# Substitutions in an antibody Fv modelled against a HicA family toxin

The target was a type II toxin-antitoxin system HicA family toxin from the Parcubacteria group.

Target sequence: MSRLKNWSFKDLENFLRDYKFNLGHIEGSHYFFNGRVNGIDRVVQVIYSKKEKGGQSDKTMKFAVKHSGIPKEYFMEWKASRSVHNEIID

Starting Fv, with each chain numbered sequentially: VH: EVQLVESGPGLVQPSQSLSITCTVSGFEFKYSEIHWVRQSPGKGLEWLGVIRALDRTIYNAAFISRLSITKDNSKSQVFFKMNSLQPNDTAVYYCDRKSYGENGVAYWGQGTLVTVSA VL: DVLMTQSPLSLPVSLGDQASISCRSSQTLLHSNGKSYLEWYLQKPGQSPKLLIYKASNRAYGVPDRFSGSGSGTDFTLKISRVEAEDLGVYYCFQSLHRQNTFGGGTKLEIK

Co-folded model of the target and the binder:
């Protein structure tokens, strides 16, 4: 099963910023990033924890894929090489 | 250890097709992007194209009508095909993989010389 | 296409000299994430190219600190603080922001 493992808060934040998302608002430990993918406005929630162990939960990463509209394969590619598919955000 | 190895025909007749296989090892191939670059004898580097996740390709516009890049994840191979070769297509052909995570690195194959007879 | 212009085309030096190589792009290489997608490569005689600098100013793995990249947007510079024999070869800039990736024409670093 290809799961998105070992994504820290900073990893996911950097990924979202590389895909032209910007922090919109924060509610407690929940950071909400706004972006536009394939012509559709998107909001992605990232969970902040002062403890860096474990990274983002599987549930958080599942919702990041679903709500960003970015294919899971693009997350994997970015993690490996930091490459961005600009065609879906231009 | 990360390796990329190009395997090509060496000599090609004019108007024929070129097929080169890039065999990779030592990294997560499925989600890596693989670029193709050539260098004519005594000349500079020329970017030809890239294959990325979900088999997405971008080709150099000058080559798009005769170039095809595909891959087979189960074999960790990328296939470069270029049609209608002419003598000015004589070059060393490279595949390369870039990684810019915490420490940037690029892995290049040794290159394979393709000569198009005059 | 984005035109990548390097200067000089040939740079003769003595060992121990500082060297400076310029690359200019016809369109900005600055992404909205604040990063410029400009790379520097060295190709030594008989070898494949080797990455020196990525995103304008980051040294690649294993690259000595005598190499430094600077610049943003359209104008970029690679500096070598003290040229060594192993630094001789052809230097290329490369842009990866625009989908039609492009190399510069190259700068040959050679002994006077």
């Amino acid at each position: 099963m290809s799961r998105l493992k070992n994504w820290s808060f900073k990893d996911l934040e950097n990924f979202l910023r590389d895909y032209k998302f910007n922090l919109g608002h924060i509610e407690g430990s929940h950071y909400f990033f706004n972006g536009r993918v394939n012509g559709i406005d998107r909001v992605v929630q990232v969970i902040y924890s002062k403890k860096e162990k474990g990274g983002q939960s599987d549930k958080t990463m599942k919702f990041a894929v679903k709500h960003s509209g970015i294919p899971k394969e693009y997350f994997m590619e970015w993690k490996a090489s930091r490459s961005v598919h600009n065609e879906i955000i231009d | 250890e990360v390796q990329l190895v190009e395997s090509g025909p060496g000599l090609v007749q004019p108007s024929q097709s070129l097929s080169i296989t890039c065999t990779v090892s030592g990294f997560e191939f499925k989600y890596s992007e693989i670029h193709w670059v050539r260098q004519s004898p005594g000349k500079g580097l020329e970017w030809l194209g890239v294959i990325r996740a979900l088999d997405r390709t971008i080709y150099n516009a000058a080559f798009i009508s005769r170039l095809s890049i595909t891959k087979d994840n189960s074999k960790s191979q990328v296939f470069f095909k270029m049609n209608s070769l002419q003598p000015n297509d004589t070059a060393v052909y490279y595949c390369d993989r870039k990684s810019y995570g915490e420490n940037g690195v690029a892995y290049w194959g040794q290159g394979t010389l393709v000569t198009v007879s005059a | 296409d984005v035109l990548m212009t390097q200067s000089p085309l040939s740079l003769p030096v003595s060992l121990g000299d500082q060297a400076s190589i310029s690359c200019r792009s016809s369109q900005t290489l600055l992404h909205s994430n604040g990063k410029s997608y400009l790379e520097w490569y060295l190709q030594k005689p008989g070898q494949s190219p080797k990455l020196l600098i990525y995103k304008a100013s980051n040294r690649a793995y294993g690259v000595p600190d005598r190499f430094s990249g600077s610049g943003s947007g359209t104008d970029f510079t690679l500096k070598i603080s003290r040229v060594e024999a192993e630094d001789l070869g052809v230097y290329y800039c490369f842009q990866s922001l625009h989908r039609q990736n492009t190399f510069g024409g190259g700068t040959k670093l050679e002994i006077k």

All structures and binding effects described here were computed, and none is an experimental observation.

## Heavy-chain contacts along the target's E73–S81 stretch

The first mutant carried heavy-chain Y31→H in CDR-H1, where the tyrosine packed against the target's helical residues E73, M76 and E77. It was inferior to the starting sequence by the score. No reliable binding pose emerged, so new contacts could not be assigned. Histidine keeps an aromatic ring, but its more polar one may have been a poorer partner for the target's M76.

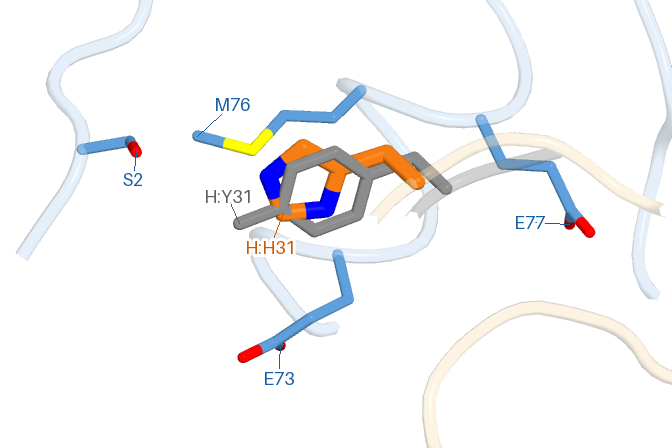
Heavy-chain Y31→H beside target E73, M76 and E77, with the old side chain in gray, the new one in orange and target residues in blue, as in all close-ups. Here and below, any dashes link polar atoms that lie close in one sampled model; the text counts only contacts that most of the models share.

Heavy-chain Y31→N put a small amide in place of the same ring on E73, M76 and E77. The result was a predicted loss, and the model could not place the Fv with confidence. Asparagine offers hydrogen bonds but little nonpolar surface, which probably left it ill suited to covering a methionine.

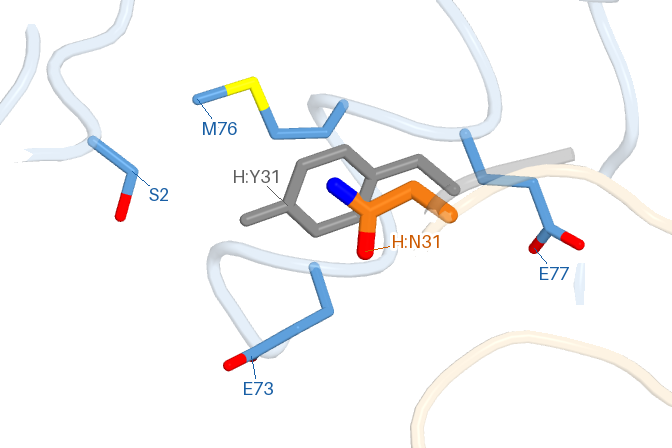
Heavy-chain Y31→N, overlaid on the parent's pose, near target E73, M76 and E77.

With heavy-chain Y31→K, the tyrosine lying against those two glutamates and the methionine became a flexible cation. By the score, this mutant was inferior to the parent sequence. Its pose was uncertain. Any attraction to the target's glutamates apparently failed to make up for the lost packing.

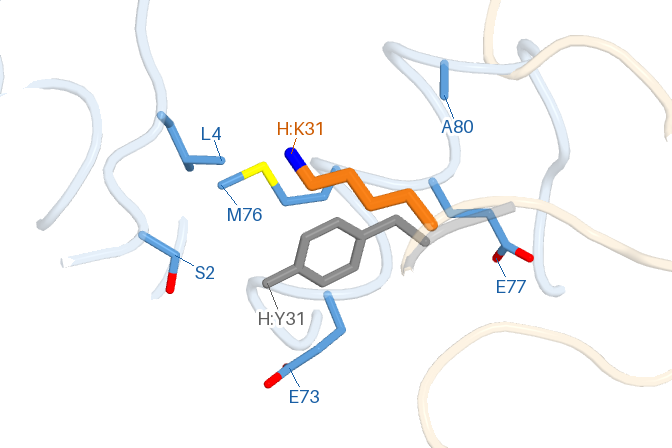
Heavy-chain Y31→K, overlaid on the parent's pose, with target E73, M76, E77 and A80.

In CDR-H3, heavy-chain R97→K exchanged one basic residue for another at a position that only grazed the target's A80. The mutant was about level with the parent sequence and was not retained. The lysine made no persistent target contact, and elsewhere the salt bridge between light-chain K35 and target D18 disappeared. Neither contact seemed to matter much to the prediction.

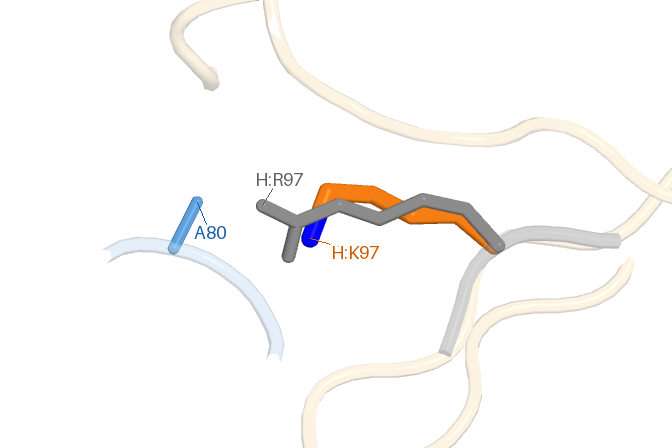
Heavy-chain R97→K and target A80.

Two positions along, heavy-chain S99→Y replaced a serine that hydrogen-bonded to the backbone of the target's A80. A predicted loss followed, with no dependable pose. Tyrosine also has a hydroxyl, but carries it at the far end of a bulky ring, so it probably could not reproduce the serine's close approach to the helix.

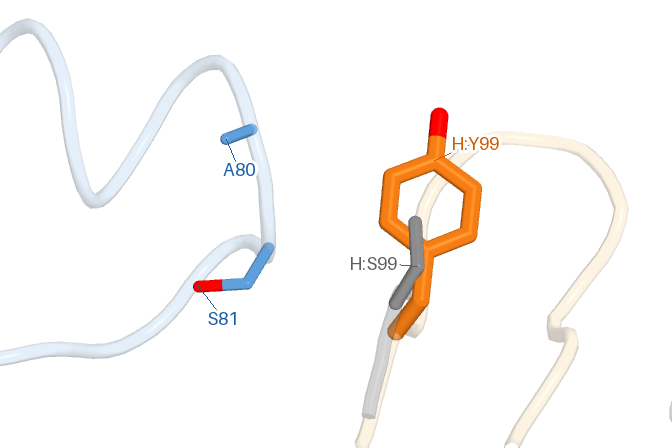
Heavy-chain S99→Y with target A80 and S81.

Heavy-chain A53→M lengthened a CDR-H2 residue that packed against the target's E73, Y74 and E77 and hydrogen-bonded to E77 through its own backbone. The mutant proved inferior by the score, and its placement was unresolved. An alanine touching three residues likely had little spare room, and methionine may have pushed the loop away from the helix.

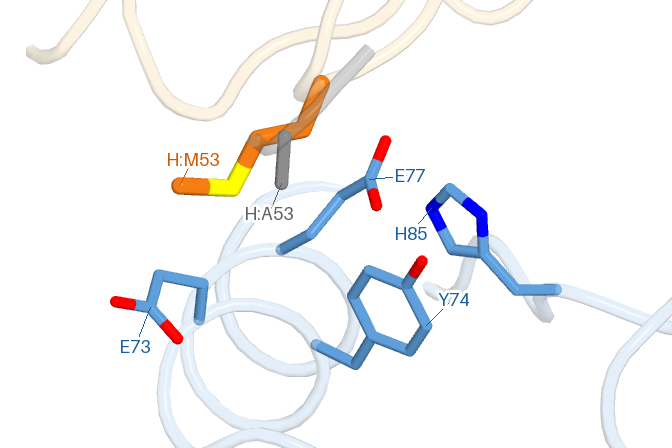
Heavy-chain A53→M among target E73, Y74, E77 and H85.

Heavy-chain Y31→V returned to the CDR-H1 tyrosine on E73, M76 and E77, this time with a small branched hydrocarbon. There was no appreciable predicted change, and the parent sequence was kept. Valine still packed on the target's M76, though no longer on the glutamates. Set against histidine, asparagine and lysine, this suggested that nonpolar contact with M76 mattered more than size or aromaticity.

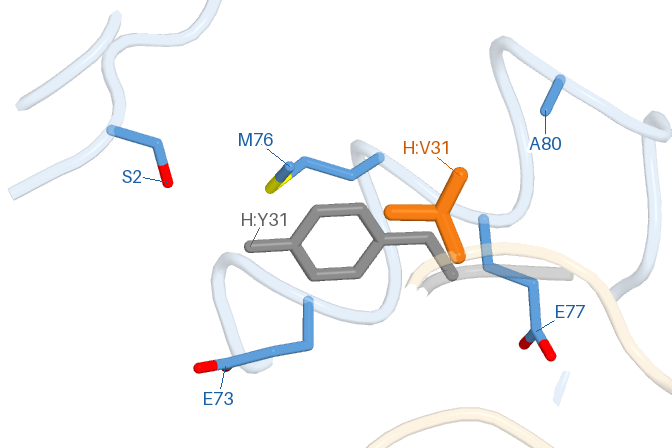
Heavy-chain Y31→V with target E73, M76, E77 and A80.

Heavy-chain L54→H altered the CDR-H2 leucine that rested on the target's loop residue P71 and on E73 and Y74 in the adjoining helix. This substitution brought a predicted loss, and no trustworthy pose was obtained. Proline and tyrosine rings offer a largely nonpolar surface, which a polar imidazole presumably matched less well than leucine did.

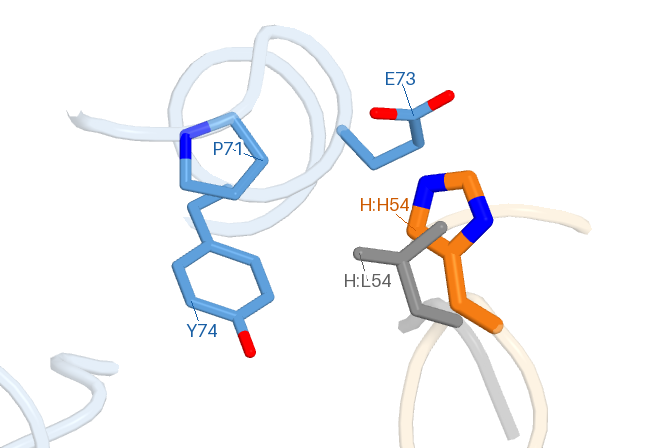
Heavy-chain L54→H, overlaid on the parent's pose, beside target P71, E73 and Y74.

## The CDR-L1 edge and the heavy-chain contacts near target E73

In CDR-L1, light-chain S32→T added a methyl group to a serine that made only glancing contact with the target's loop residue K20. The score left mutant and parent essentially tied, so serine stayed. Threonine brushed K20 just as lightly, and the change was probably too small to reach any further target surface.

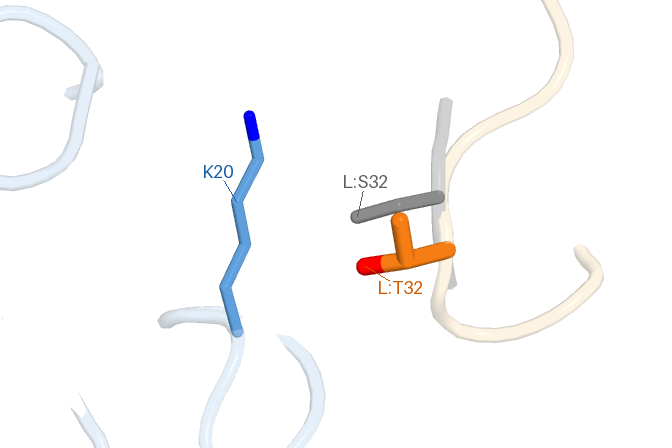
Light-chain S32→T and target K20.

Heavy-chain L54→R placed a long, charged side chain where leucine had packed on the target's P71, E73 and Y74. The mutant was inferior by the score and lacked a well-defined pose. Although E73 was a possible salt-bridge partner, a guanidinium group was likely a poor replacement for compact hydrocarbon against the two rings.

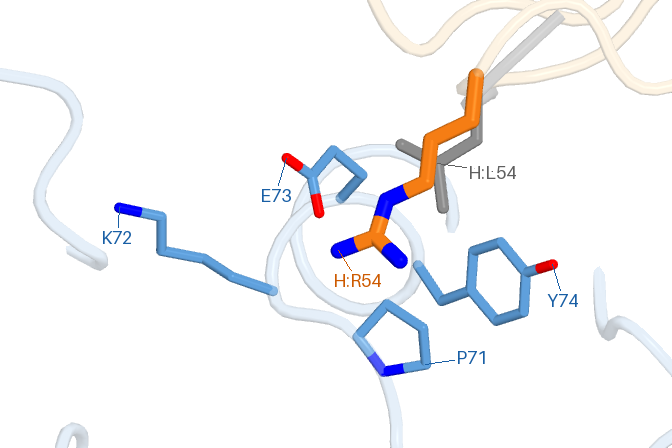
Heavy-chain L54→R, overlaid on the parent's pose, with target P71, K72, E73 and Y74.

Heavy-chain L54→Y offered the same P71, E73 and Y74 patch an aromatic ring instead of leucine. The outcome was a predicted loss, with the binding geometry left in doubt. Since tyrosine has ample nonpolar surface, shape probably counted here as well as polarity, and a long, flat side chain may not have fitted where a branched one did.

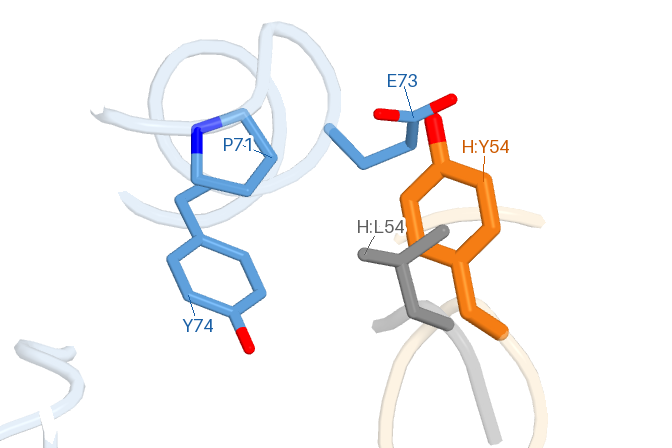
Heavy-chain L54→Y, overlaid on the parent's pose, against target P71, E73 and Y74.

Heavy-chain Y31→R substituted arginine for the tyrosine covering the target's E73, M76 and E77. Relative to the parent sequence it was inferior by the score, and the model settled on no convincing complex. As with lysine, a positive charge near the glutamates did not help. The pattern was consistent with a need for nonpolar packing on M76, which tyrosine and valine both supplied.

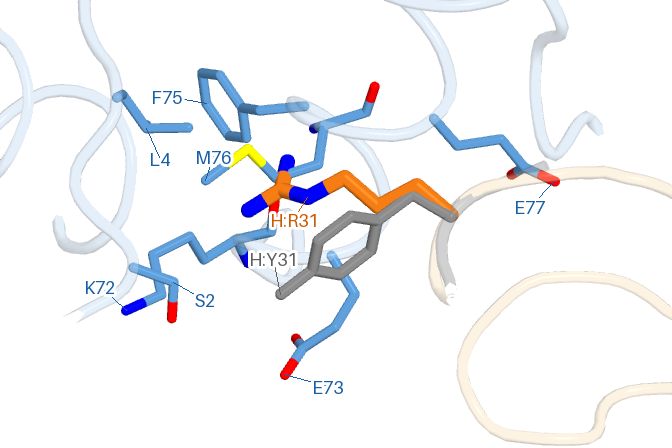
Heavy-chain Y31→R, overlaid on the parent's pose, near target residues including E73, M76 and E77.

## CDR-H3 and CDR-H2 on either side of the target helix

Heavy-chain Y100→F removed the hydroxyl from a CDR-H3 tyrosine that packed against the target's loop residue R82. This gave a predicted gain, and the mutant became the parent sequence. In place of the R82 packing, F100 formed a backbone-to-backbone hydrogen bond with the target's S81. Losing the hydroxyl may have let the loop settle differently, but because the new bond involved no side-chain atoms, the contacts did not fully explain the preference.

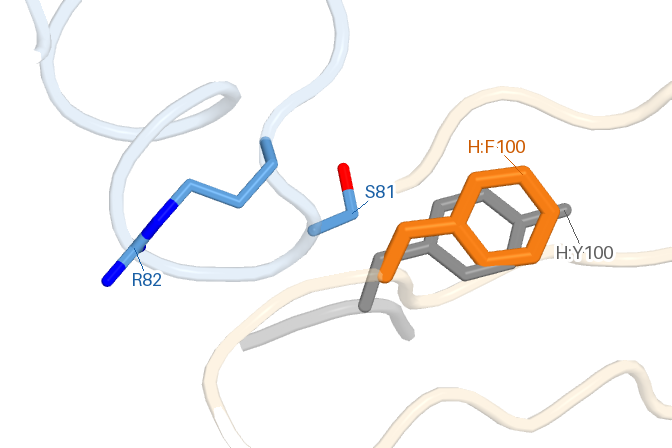
Heavy-chain Y100→F with target S81 and R82.

In the F100 background, heavy-chain L54→S shortened the leucine on the target's P71, E73 and Y74 to a small polar residue. The predicted loss was large, and no credible pose was found. Serine probably left most of the patch uncovered. Together with histidine, arginine and tyrosine, it pointed to a site that needed both the nonpolar character and the shape of leucine.

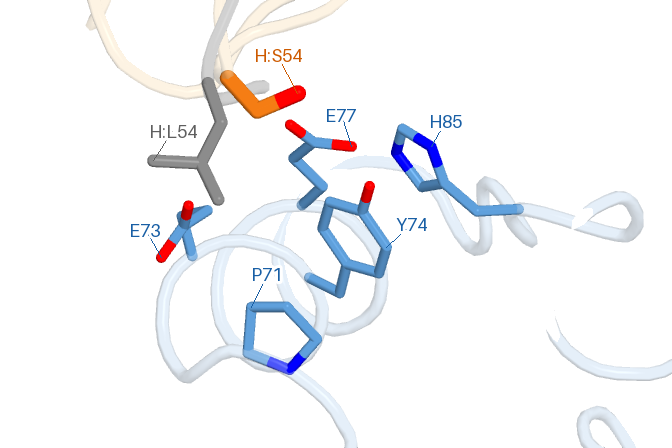
Heavy-chain L54→S with target P71, E73, Y74, E77 and H85.

## CDR-L1 near target D18 and K20

Light-chain Y37→L replaced a CDR-L1 tyrosine that had only marginal contact with the target's helical D18. By the score the mutant was inferior, and its pose could not be established. So faint a contact did not account for the result. The ring may instead have supported the neighbouring antibody loops.

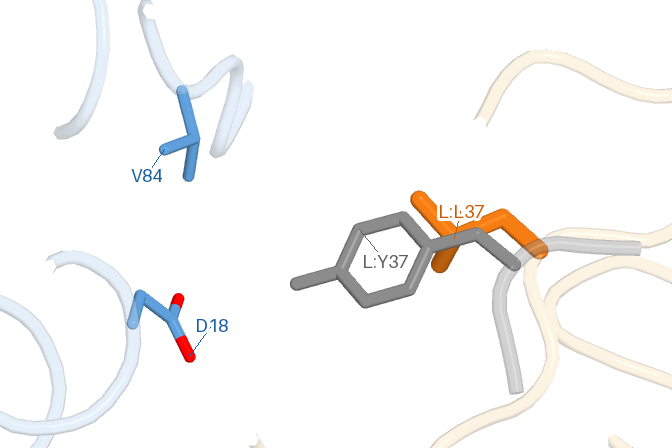
Light-chain Y37→L with target D18 and V84.

Light-chain S32→W put a large indole at the position where serine just reached the target's K20. The mutant was superior by the score and was carried forward with heavy-chain F100. The tryptophan hydrogen-bonded to the backbone of the target's D18 and packed against K20, N86 and I89. It probably succeeded by spanning surface that neither serine nor threonine could reach.

Nearby contacts shifted too. Light-chain H31 gave up its hydrogen bond to the D18 backbone and its packing on K20, and hydrogen-bonded to the target's N86 instead. Light-chain L97 lost a backbone hydrogen bond to N86, while heavy-chain R52 gained a hydrogen bond to the target's H85.

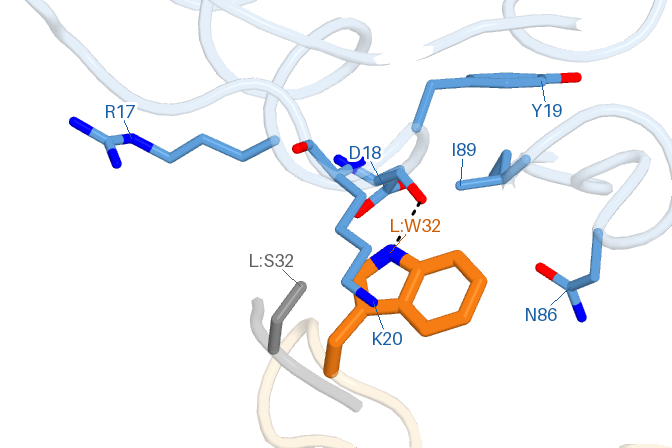
Light-chain S32→W among target residues including D18, K20, N86 and I89.

## CDR-H1 between target E77 and the S83–H85 loop

Heavy-chain E33→R reversed the charge of a glutamate that hydrogen-bonded to the target's S83 but also lay close to the like-charged E77. The substitution yielded a predicted gain over the parent sequence and was retained. The arginine formed a salt bridge with E77, packed against E77 and S83, and hydrogen-bonded to the backbone of V84. Heavy-chain R52 relinquished its own bonds to E77 and the V84 backbone and formed a salt bridge with the target's E87. The likely benefit was that repulsion became attraction, with each of the two arginines now paired to a target glutamate.

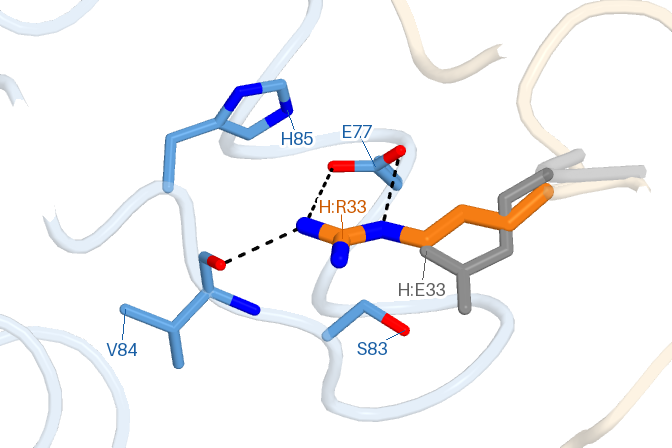
Heavy-chain E33→R with target E77, S83, V84 and H85.

## The resulting interface

The best design combined heavy-chain Y100→F, light-chain S32→W and heavy-chain E33→R. It was far superior to the starting Fv by the score, and its interface was modelled with confidence.

Final sequence: VH: EVQLVESGPGLVQPSQSLSITCTVSGFEFKYSRIHWVRQSPGKGLEWLGVIRALDRTIYNAAFISRLSITKDNSKSQVFFKMNSLQPNDTAVYYCDRKSFGENGVAYWGQGTLVTVSA VL: DVLMTQSPLSLPVSLGDQASISCRSSQTLLHWNGKSYLEWYLQKPGQSPKLLIYKASNRAYGVPDRFSGSGSGTDFTLKISRVEAEDLGVYYCFQSLHRQNTFGGGTKLEIK

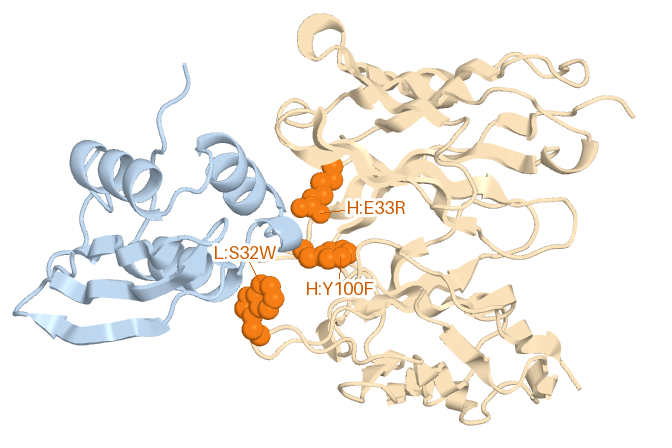
The whole final complex, with the target in pale blue, the Fv in pale orange and side chains that differ from the start as orange spheres.

Along the target's P71–S81 stretch, the predictions favored closely fitted side chains. These were leucine at heavy-chain 54 on P71 and Y74, alanine at heavy-chain 53 against the helix, tyrosine or valine at heavy-chain 31 on M76, and serine at heavy-chain 99 bonded to the A80 backbone. Phenylalanine was preferred to tyrosine at heavy-chain 100, beside S81.

Positive charge was favored where it could pair with a target glutamate, with heavy-chain R33 meeting E77, and heavy-chain R52 and light-chain R99 meeting E87. Heavy-chain R52 and R56 also packed on the target's H85. At the other edge, the predictions favored tryptophan at light-chain 32 across the target's K20, N86 and I89, flanked by light-chain H31 and N33, which hydrogen-bonded to N86 and D18, respectively.

The predictions argued against an acidic residue at heavy-chain 33, bulky replacements at heavy-chain 53 or 99, and leucine in place of light-chain Y37. They also disfavored trading the packing at heavy-chain 31 or 54 for polar or basic side chains, even though target glutamates lay beside both positions.